# Mutating a nanobody against a LysR substrate binding domain

The target was a LysR substrate binding domain-containing protein from Alphaproteobacteria.

Target sequence: MTEGNLVDIVADGFDFGVRSQPLVPSDMIAIPLGPARRYAVVATPTYFESREPPKVPSDLMAHACIRTRLPNGALFRWHFEAEGQPVHVDVEGPITLDEASLARIAVLDGLGIGYFMESDVREDIETGRLVRVLDAWTPPLAPLCLYYPSRRNPPAAFKVFVDLARELARSSRPR

Starting nanobody, numbered sequentially along the chain: QVQLVESGGGLVQPGRSLRLSCAASGYDLSISNVAWYRQAPGKQRELVASIGRRGQAYYADSVKGRFTISRDNGKNTVYLQMNSLKPEDTAVYYCNVPAYDYWGQGTQVTVSS

Backbone model:
Amino acid sequence: MTEGNLVDIVADGFDFGVRSQPLVPSDMIAIPLGPARRYAVVATPTYFESREPPKVPSDLMAHACIRTRLPNGALFRWHFEAEGQPVHVDVEGPITLDEASLARIAVLDGLGIGYFMESDVREDIETGRLVRVLDAWTPPLAPLCLYYPSRRNPPAAFKVFVDLARELARSSRPR
Amino acid sequence: QVQLVESGGGLVQPGRSLRLSCAASGYDLSISNVAWYRQAPGKQRELVASIGRRGQAYYADSVKGRFTISRDNGKNTVYLQMNSLKPEDTAVYYCNVPAYDYWGQGTQVTVSS
């Protein structure tokens, strides 16, 4: 998971951070930067022609899963939730890749099931190139938020930056 | 080169037990997830049980409490212990290594009085 990473932006004397909403300190003003993010578990219809789609995360033990490696060399662990509780599965597969875009290509070639940010595979799902499974186990994540300390009379450049961020967040929202 | 060979199937009366074996050659089962599937006539193949390389086991609801999957890494073999068998358990049972889509040829289990 990449949640919780702090990115500070200095704009006209203000420090901004970007963090998922539950991790924003309570003494800060937070601006959601877009819709809730969501993971998607997908494979081609062809992959499922001879294999029953998983109904629960533990069914993934019986599937070929395309794994990704984090920059630090560790395997990315597939996160699932049931009734607010985390569920983890040690997936296996024929190939492990170090970029999500390469993993998407492998999944589109029918090599197995993949786990992606929904935005990376939205078009593939909409066109039917990929079938989404385990929806109930990948609920929406809290949106990323731009946050900053409350301050009276902020500079005009700060207001323009915040207004632009809100405008861009609205224009990039999914349907 | 990789072969998975199921054995231990047969005809049994309801309520009895069978133990299926899946022995591998050309592949080390200890490093892999292994699954048992079954297919009854006219039905789709369904997952019965799976076991991870660390021994964690998962079961279909229809067999929970009656079936136990286990492994013996020293014999490169995975087992399915099937207790309290019912007529609806009648099927060809297949061993599978999901990561590479290896399949055995299957062993018939028939539960009939």
């Amino acid at each position: 998971m990449t949640e919780g990473n702090l990115v500070d932006i200095v704009a006209d004397g203000f420090d901004f951070g970007v963090r998922s909403q539950p991790l924003v300190p309570s003494d800060m003003i937070a601006i959601p930067l877009g819709p809730a993010r969501r993971y998607a578990v997908v494979a081609t219809p062809t992959y499922f022609e001879s294999r029953e789609p998983p109904k629960v995360p533990s069914d993934l033990m019986a599937h070929a899963c395309i794994r990704t490696r984090l920059p630090n060399g560790a395997l990315f662990r597939w996160h699932f939730e049931a009734e607010g509780q985390p569920v983890h599965v040690d997936v296996e597969g024929p190939i492990t890749l170090d970029e999500a875009s390469l993993a998407r290509i492998a999944v589109l070639d029918g090599l197995g099931i993949g786990y992606f940010m929904e935005s990376d595979v939205r078009e593939d799902i909409e066109t039917g190139r990929l079938v989404r499974v385990l929806d109930a186990w990948t609920p929406p994540l809290a949106p990323l938020c731009l946050y900053y300390p409350s301050r009276r009379n902020p500079p005009a450049a700060f207001k323009v930056f915040v207004d632009l961020a809100r405008e861009l967040a609205r224009s990039s929202r999914p349907r | 080169q990789v072969q998975l060979v199921e054995s231990g199937g047969g005809l049994v009366q309801p309520g009895r037990s069978l133990r299926l074996s899946c022995a591998a050659s050309g592949y080390d089962l200890s490093i892999s997830n292994v699954a048992w599937y079954r297919q009854a006539p006219g039905k789709q193949r369904e997952l019965v049980a799976s076991i991870g390389r660390r021994g964690q086991a998962y079961y279909a609801d229809s067999v929970k409490g009656r079936f136990t999957i286990s492994r013996d890494n020293g014999k490169n073999t995975v087992y399915l212990q099937m207790n309290s068998l019912k007529p609806e358990d009648t099927a060809v049972y297949y061993c599978n290594v999901p990561a590479y889509d290896y399949w055995g040829q299957g062993t018939q289990v028939t539960v009939s009085s």

Nothing here was measured: the structures were computed, and every binding outcome was inferred from them.

## 1. Position 53

Mutating arginine 53 to lysine, in CDR2, gave a better predicted binder. The arginine had formed a salt bridge with the target's Glu92, but it also lay near the target's positively charged Arg67. Lysine kept the bridge without that close approach, which probably eased some repulsion. This variant became the reference, the design on which further mutations were made.

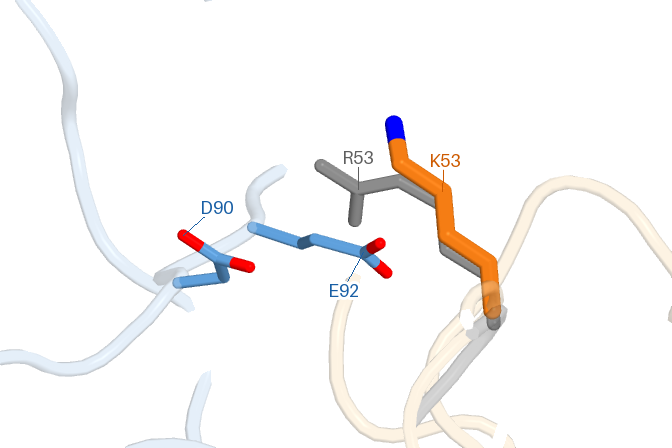
Arginine 53 to lysine beside the target's Asp90 and Glu92, with the old side chain gray, the new one orange and target residues blue. Only one of the repeated predictions is pictured each time, with dashes for its possible hydrogen bonds; the text counts only contacts that most of the models share.

## 2. Position 58

With tyrosine 58 to histidine, also in CDR2, the nanobody became a far better predicted binder. Both rings rested against the target's Ser58 and Met61, so the contact changes lay elsewhere. The binder's Ala35 and Tyr37 now met the target's Ala62, and its Gln44 hydrogen-bonded to the backbone of Phe48, although its Arg54 lost a salt bridge to Asp90. The smaller ring may have let the framework settle closer. Histidine was carried forward.

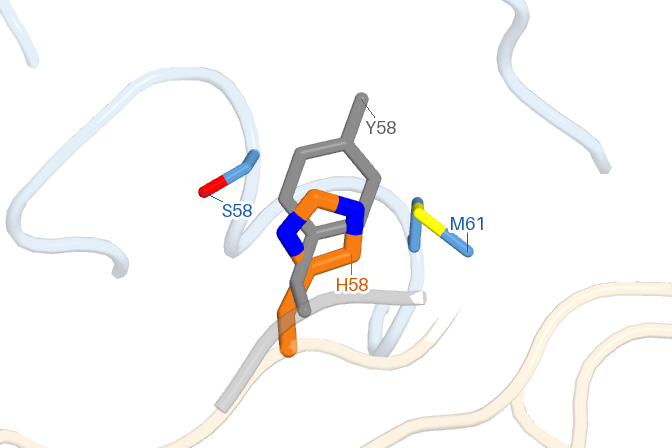
Tyrosine 58 to histidine, with the target's Ser58 and Met61.

## 3. Positions 32, 33 and 101

Serine 32 to proline and asparagine 33 to aspartate in CDR1, plus aspartate 101 to glutamate in CDR3, produced a far poorer predicted binder. It could not be placed reliably on the target and was dropped.

Ser32 had only grazed the target's Glu92, but Asn33 had hydrogen-bonded to the backbone of Met61 and lain against Glu92, an awkward neighbor for a new negative charge. Asp101 had paired with the target's Arg51. Any of the mutations could have been responsible.

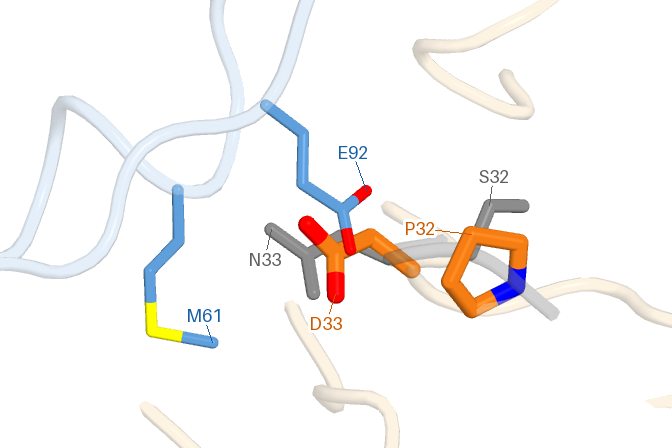
Asparagine 33 to aspartate and serine 32 to proline, overlaid on the earlier pose beside the target's Met61 and Glu92.

## 4. Position 98

A far poorer predicted binder came from proline 98 to tyrosine, in CDR3. Proline had nestled against the target's Ala62 and His63, whereas the tyrosine variant had no dependable binding position. The large ring may not have fitted, or the loop may have needed proline's rigidity. The reference kept its proline.

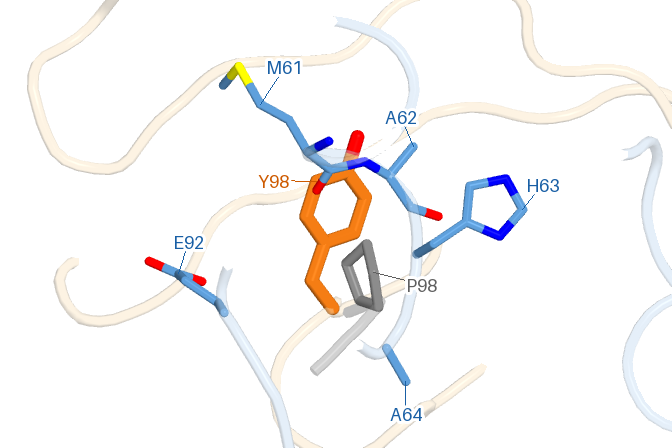
Proline 98 to tyrosine, superimposed on the earlier pose with the target's Met61, Ala62, His63, Ala64 and Glu92.

## 5. Positions 31 and 56

Isoleucine 31 to threonine in CDR1 and glutamine 56 to serine in CDR2 together made a better predicted binder. Position 31 brushed the target's Glu92 before and after, while the shorter serine gave up most of glutamine's contact with Met61. Elsewhere, the binder's Glu46 came against the target's Glu52, and its Arg54 regained the salt bridge to Asp90. That bridge may have helped, but neither mutation could be credited alone. Both joined the reference.

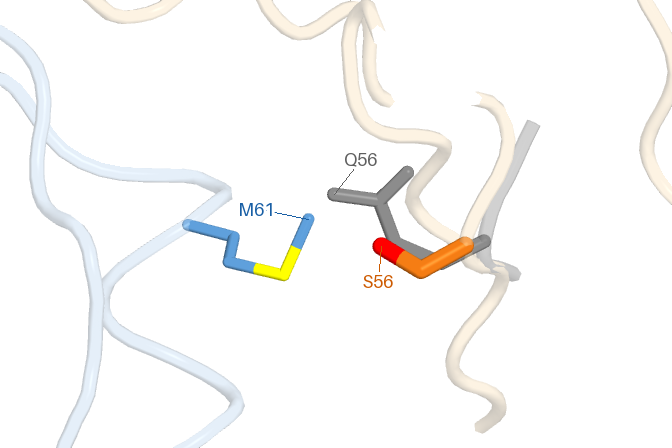
Glutamine 56 to serine next to the target's Met61.

## 6. Position 100

Tyrosine 100 to arginine, in CDR3, left the nanobody about as good a predicted binder as before. The tyrosine ring had leaned on the target's Pro94, and arginine found no lasting partner. Aromatic rings often pair well with proline, but this contact appeared dispensable. The reference was unchanged.

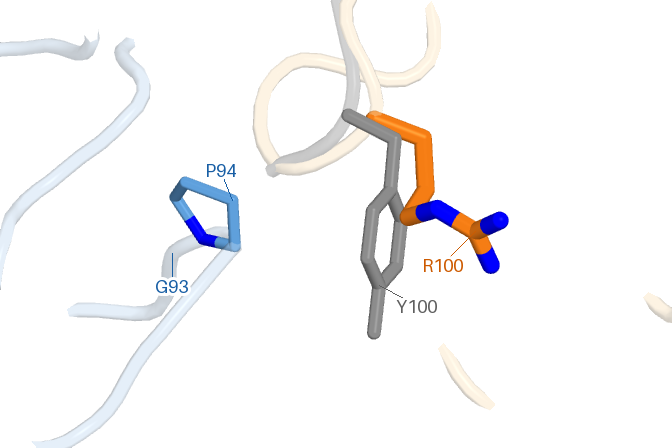
Tyrosine 100 to arginine near the target's Gly93 and Pro94.

## 7. Position 33

Changing asparagine 33 to glycine yielded a far poorer predicted binder, and the mutation was discarded. No convincing complex emerged. Glycine removed the side chain that had hydrogen-bonded to the backbone of the target's Met61 and touched both Met61 and Glu92, and it may also have loosened CDR1. Unlike step 3, this isolated Asn33 as important.

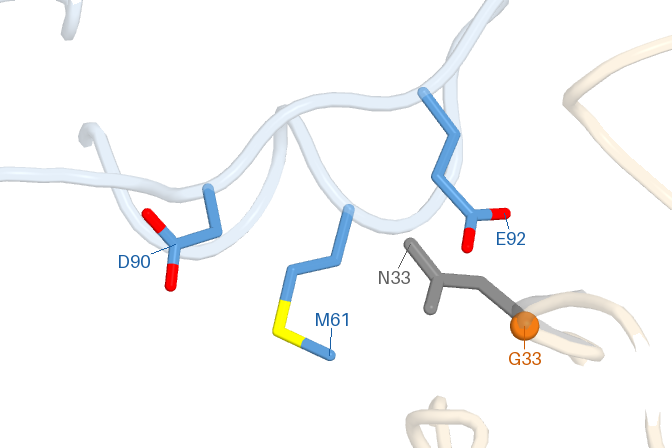
Asparagine 33 to glycine, placed on the earlier pose with the target's Met61, Asp90 and Glu92.

## 8. Positions 50, 51 and 99

Serine 50 to alanine and isoleucine 51 to tyrosine in CDR2, with alanine 99 to methionine in CDR3, resulted in a better predicted binder. Ala50 sat against the target's Met61, which serine had only skimmed, a plausible nonpolar match. Position 51 stayed marginal. Methionine kept alanine's contacts with the target's Glu92 and Gly93, and its longer chain also reached Pro94.

The binder's His58 gained hydrogen bonds to the target's Ser58 and Asp59. In exchange, Asn33 stopped packing against Met61, and the binder's Gln44 lost a hydrogen bond to the backbone of the target's Arg51. The mutations were adopted as a set, their individual shares unknown.

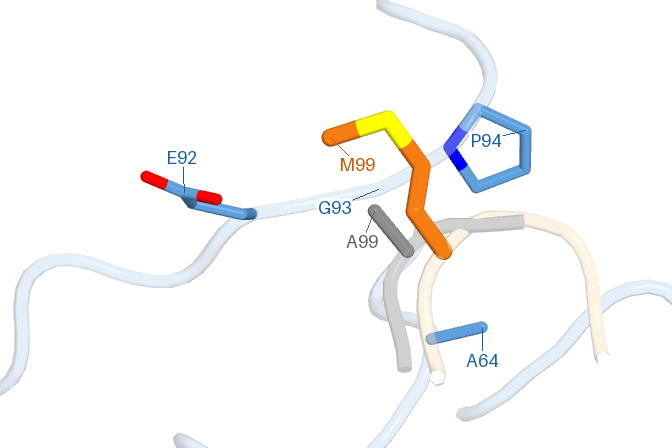
Alanine 99 to methionine among the target's Ala64, Glu92, Gly93 and Pro94.

## 9. Positions 32, 54 and 98

The combination of serine 32 to alanine, arginine 54 to leucine and proline 98 to serine was a far poorer predicted binder. Its placement was uncertain, and it was set aside. In the reference, Ser32 and Arg54 only lightly touched the target's Glu92 and Asp90. Losing Pro98's fit against Ala62 and His63 was therefore the likeliest cause, consistent with step 4, though not isolated here.

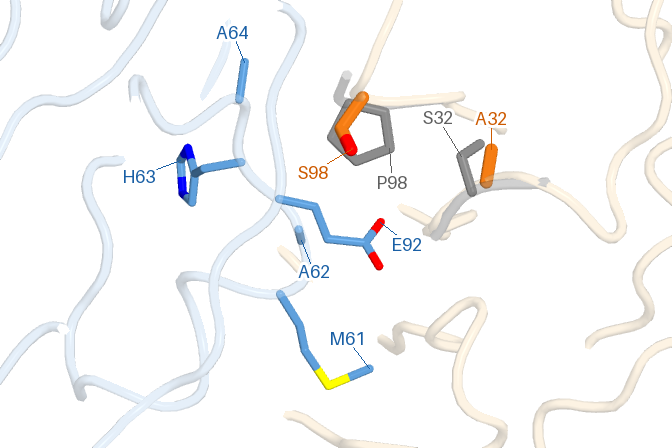
Proline 98 to serine and serine 32 to alanine, overlaid on the earlier pose with the target's Met61, Ala62, His63, Ala64 and Glu92.

## 10. Position 100

After tyrosine 100 to phenylalanine, the design was neither a better nor a poorer predicted binder. The ring still lay on the target's Pro94, while the binder's Glu46 lost touch with Glu52. The hydroxyl apparently added little, in keeping with this position's tolerance of arginine. Tyrosine stayed.

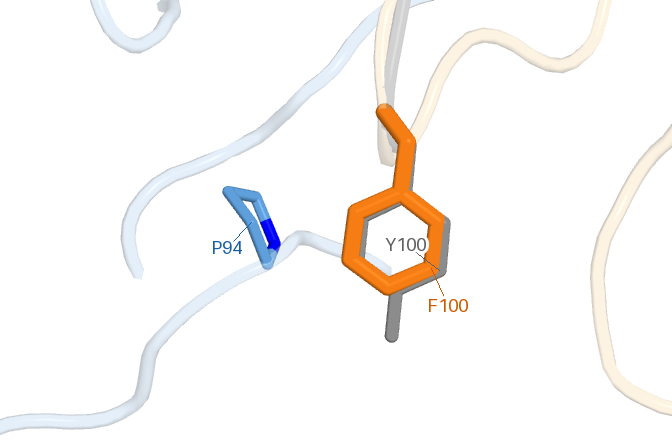
Tyrosine 100 to phenylalanine beside the target's Pro94.

## 11. Positions 32, 52 and 54

Serine 32 to glutamine, glycine 52 to threonine and arginine 54 to lysine added up to a poorer predicted binder. Positions 32 and 54 lost their faint contacts with the target's Glu92 and Asp90. Threonine pressed on Met61, which glycine had hardly reached, but the binder's Ala50 lost Met61 and its Tyr100 lost Pro94. The added contact may simply have displaced others. None of these mutations was kept.

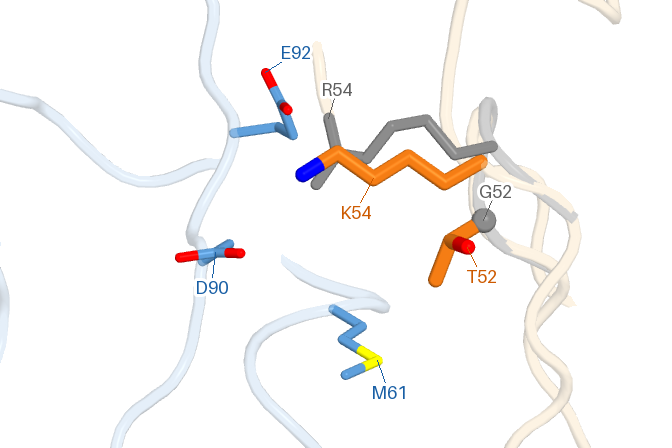
Glycine 52 to threonine and arginine 54 to lysine, with the target's Met61, Asp90 and Glu92.

## 12. Position 98

Proline 98 to tryptophan made the nanobody a far poorer predicted binder and was rejected. Proline's contacts with the target's Ala62 and His63 gave way to no trustworthy arrangement. Crowding could explain tyrosine and tryptophan, but the small serine of step 9 had also been in a much poorer variant. Proline's particular shape or its restraint of the backbone would account for all three.

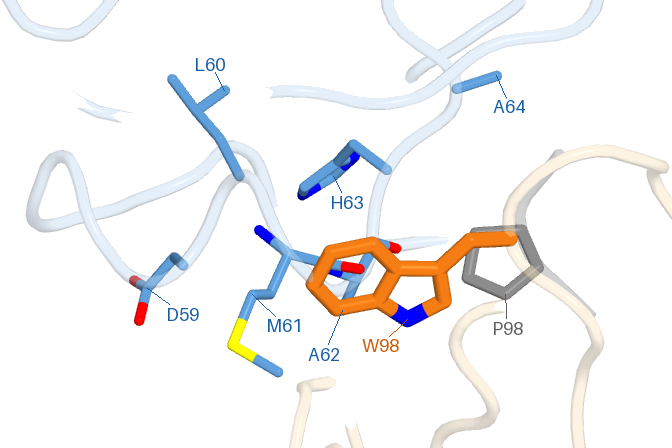
Proline 98 to tryptophan, set onto the earlier pose alongside the target's Asp59, Leu60, Met61, Ala62, His63 and Ala64.

## 13. Positions 51, 58 and 99

Tyrosine 51 to isoleucine, histidine 58 to tyrosine and methionine 99 to alanine restored three starting residues and gave a far poorer predicted binder. No reliable complex was found, so the reference stood.

Position 51 had little contact to lose, but the variant gave up His58, with its hydrogen bonds to the target's Ser58 and Asp59, and Met99's reach to Pro94. This agreed with steps 2 and 8. The contacts did not explain why residues tolerated at the start now left the placement so uncertain.

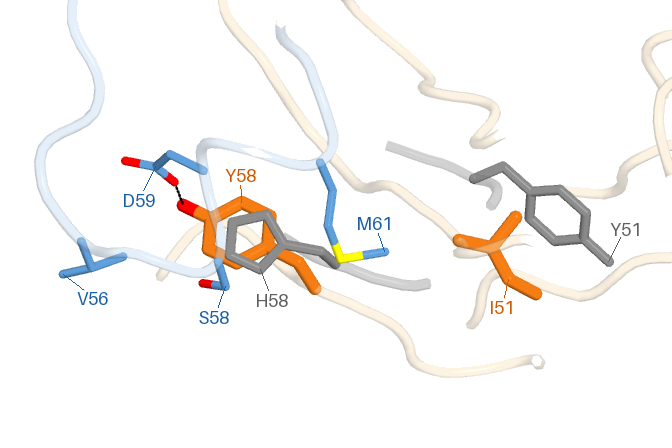
Histidine 58 to tyrosine and tyrosine 51 to isoleucine, with the target's Val56, Ser58, Asp59 and Met61.

## 14. Position 52

Glycine 52 to leucine gave a predicted binder roughly level with the reference. Leucine settled against the target's Met61 and the binder's His58 packed against Asp59, but Ala50 and His58 lost Met61, and Ala35 lost Ala62. As with threonine, a side chain here seemed to trade contacts more than add them. Glycine remained.

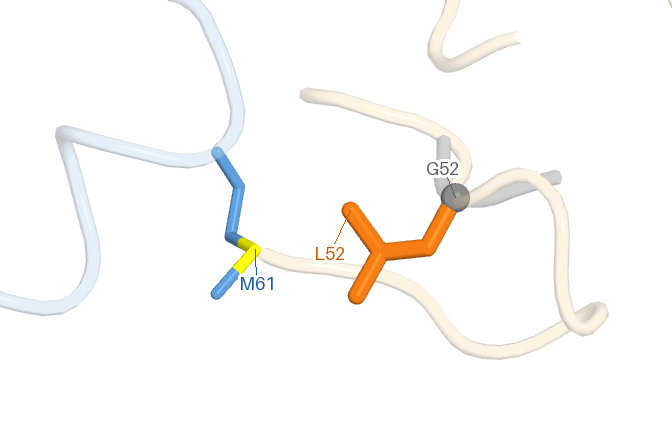
Glycine 52 to leucine next to the target's Met61.

## 15. Positions 35, 56 and 101

Alanine 35 to tyrosine, serine 56 to glycine and aspartate 101 to glutamate led to a far poorer predicted binder, which was not retained. Its position on the target was unresolved. The binder's Ala35 had sat against the target's Ala62, probably leaving little room for a ring, while Ser56 had scarcely touched Met61. Glutamate preserved the charge that paired with the target's Arg51 but lengthened its reach. It had also appeared in step 3, but never alone, so its role stayed unclear.

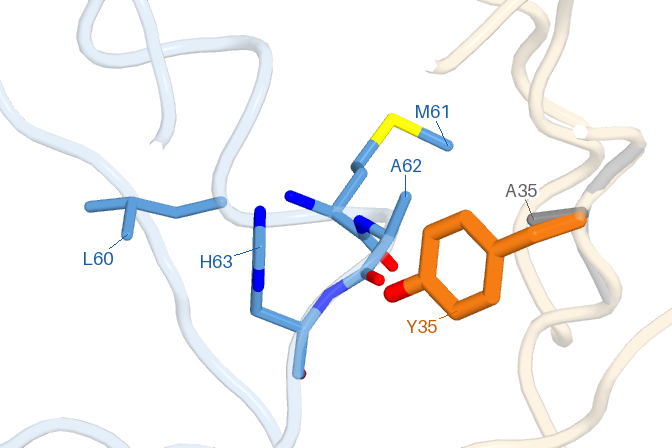
Alanine 35 to tyrosine, overlaid on the earlier pose with the target's Leu60, Met61, Ala62 and His63.

## The resulting design

The best design was the reference from step 8, a far better predicted binder than the start, with a confidently modelled interface. It carried Thr31, Ala50, Tyr51, Lys53, Ser56, His58 and Met99.

Final sequence: QVQLVESGGGLVQPGRSLRLSCAASGYDLSTSNVAWYRQAPGKQRELVAAYGKRGSAHYADSVKGRFTISRDNGKNTVYLQMNSLKPEDTAVYYCNVPMYDYWGQGTQVTVSS

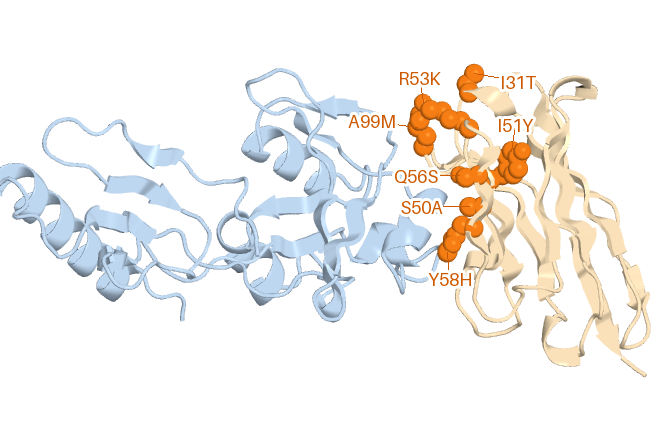
The whole final complex, with the target pale blue, the binder pale orange and side chains that differ from the start as orange spheres.

## What this target wants from a binder

The predictions favored a close fit around the target's helical Met61 and Ala62. On the binder, that meant asparagine at 33 to hydrogen-bond to the Met61 backbone, proline at 98 against Ala62 and His63, and histidine at 58 facing Ser58 and Asp59. Small alanines at 35 and 50 and the framework's Tyr37 and Leu47 completed the patch.

Around it, the favored design placed Lys53 at the target's Glu92, the long nonpolar Met99 along Glu92 to Pro94, and Asp101 and Trp103 at Arg51. Binder residues 44 to 46 met the target's stretch from Phe48 to Glu52. Of these, only Lys53 was tested alone.

The predictions argued against replacing Pro98, removing the Asn33 side chain, or returning to tyrosine at 58 or arginine at 53. Less certainly, they disfavored bulk at 35 and glutamate at 101. Enlarging position 52 brought no predicted gain, and position 100 accepted either an aromatic ring or arginine.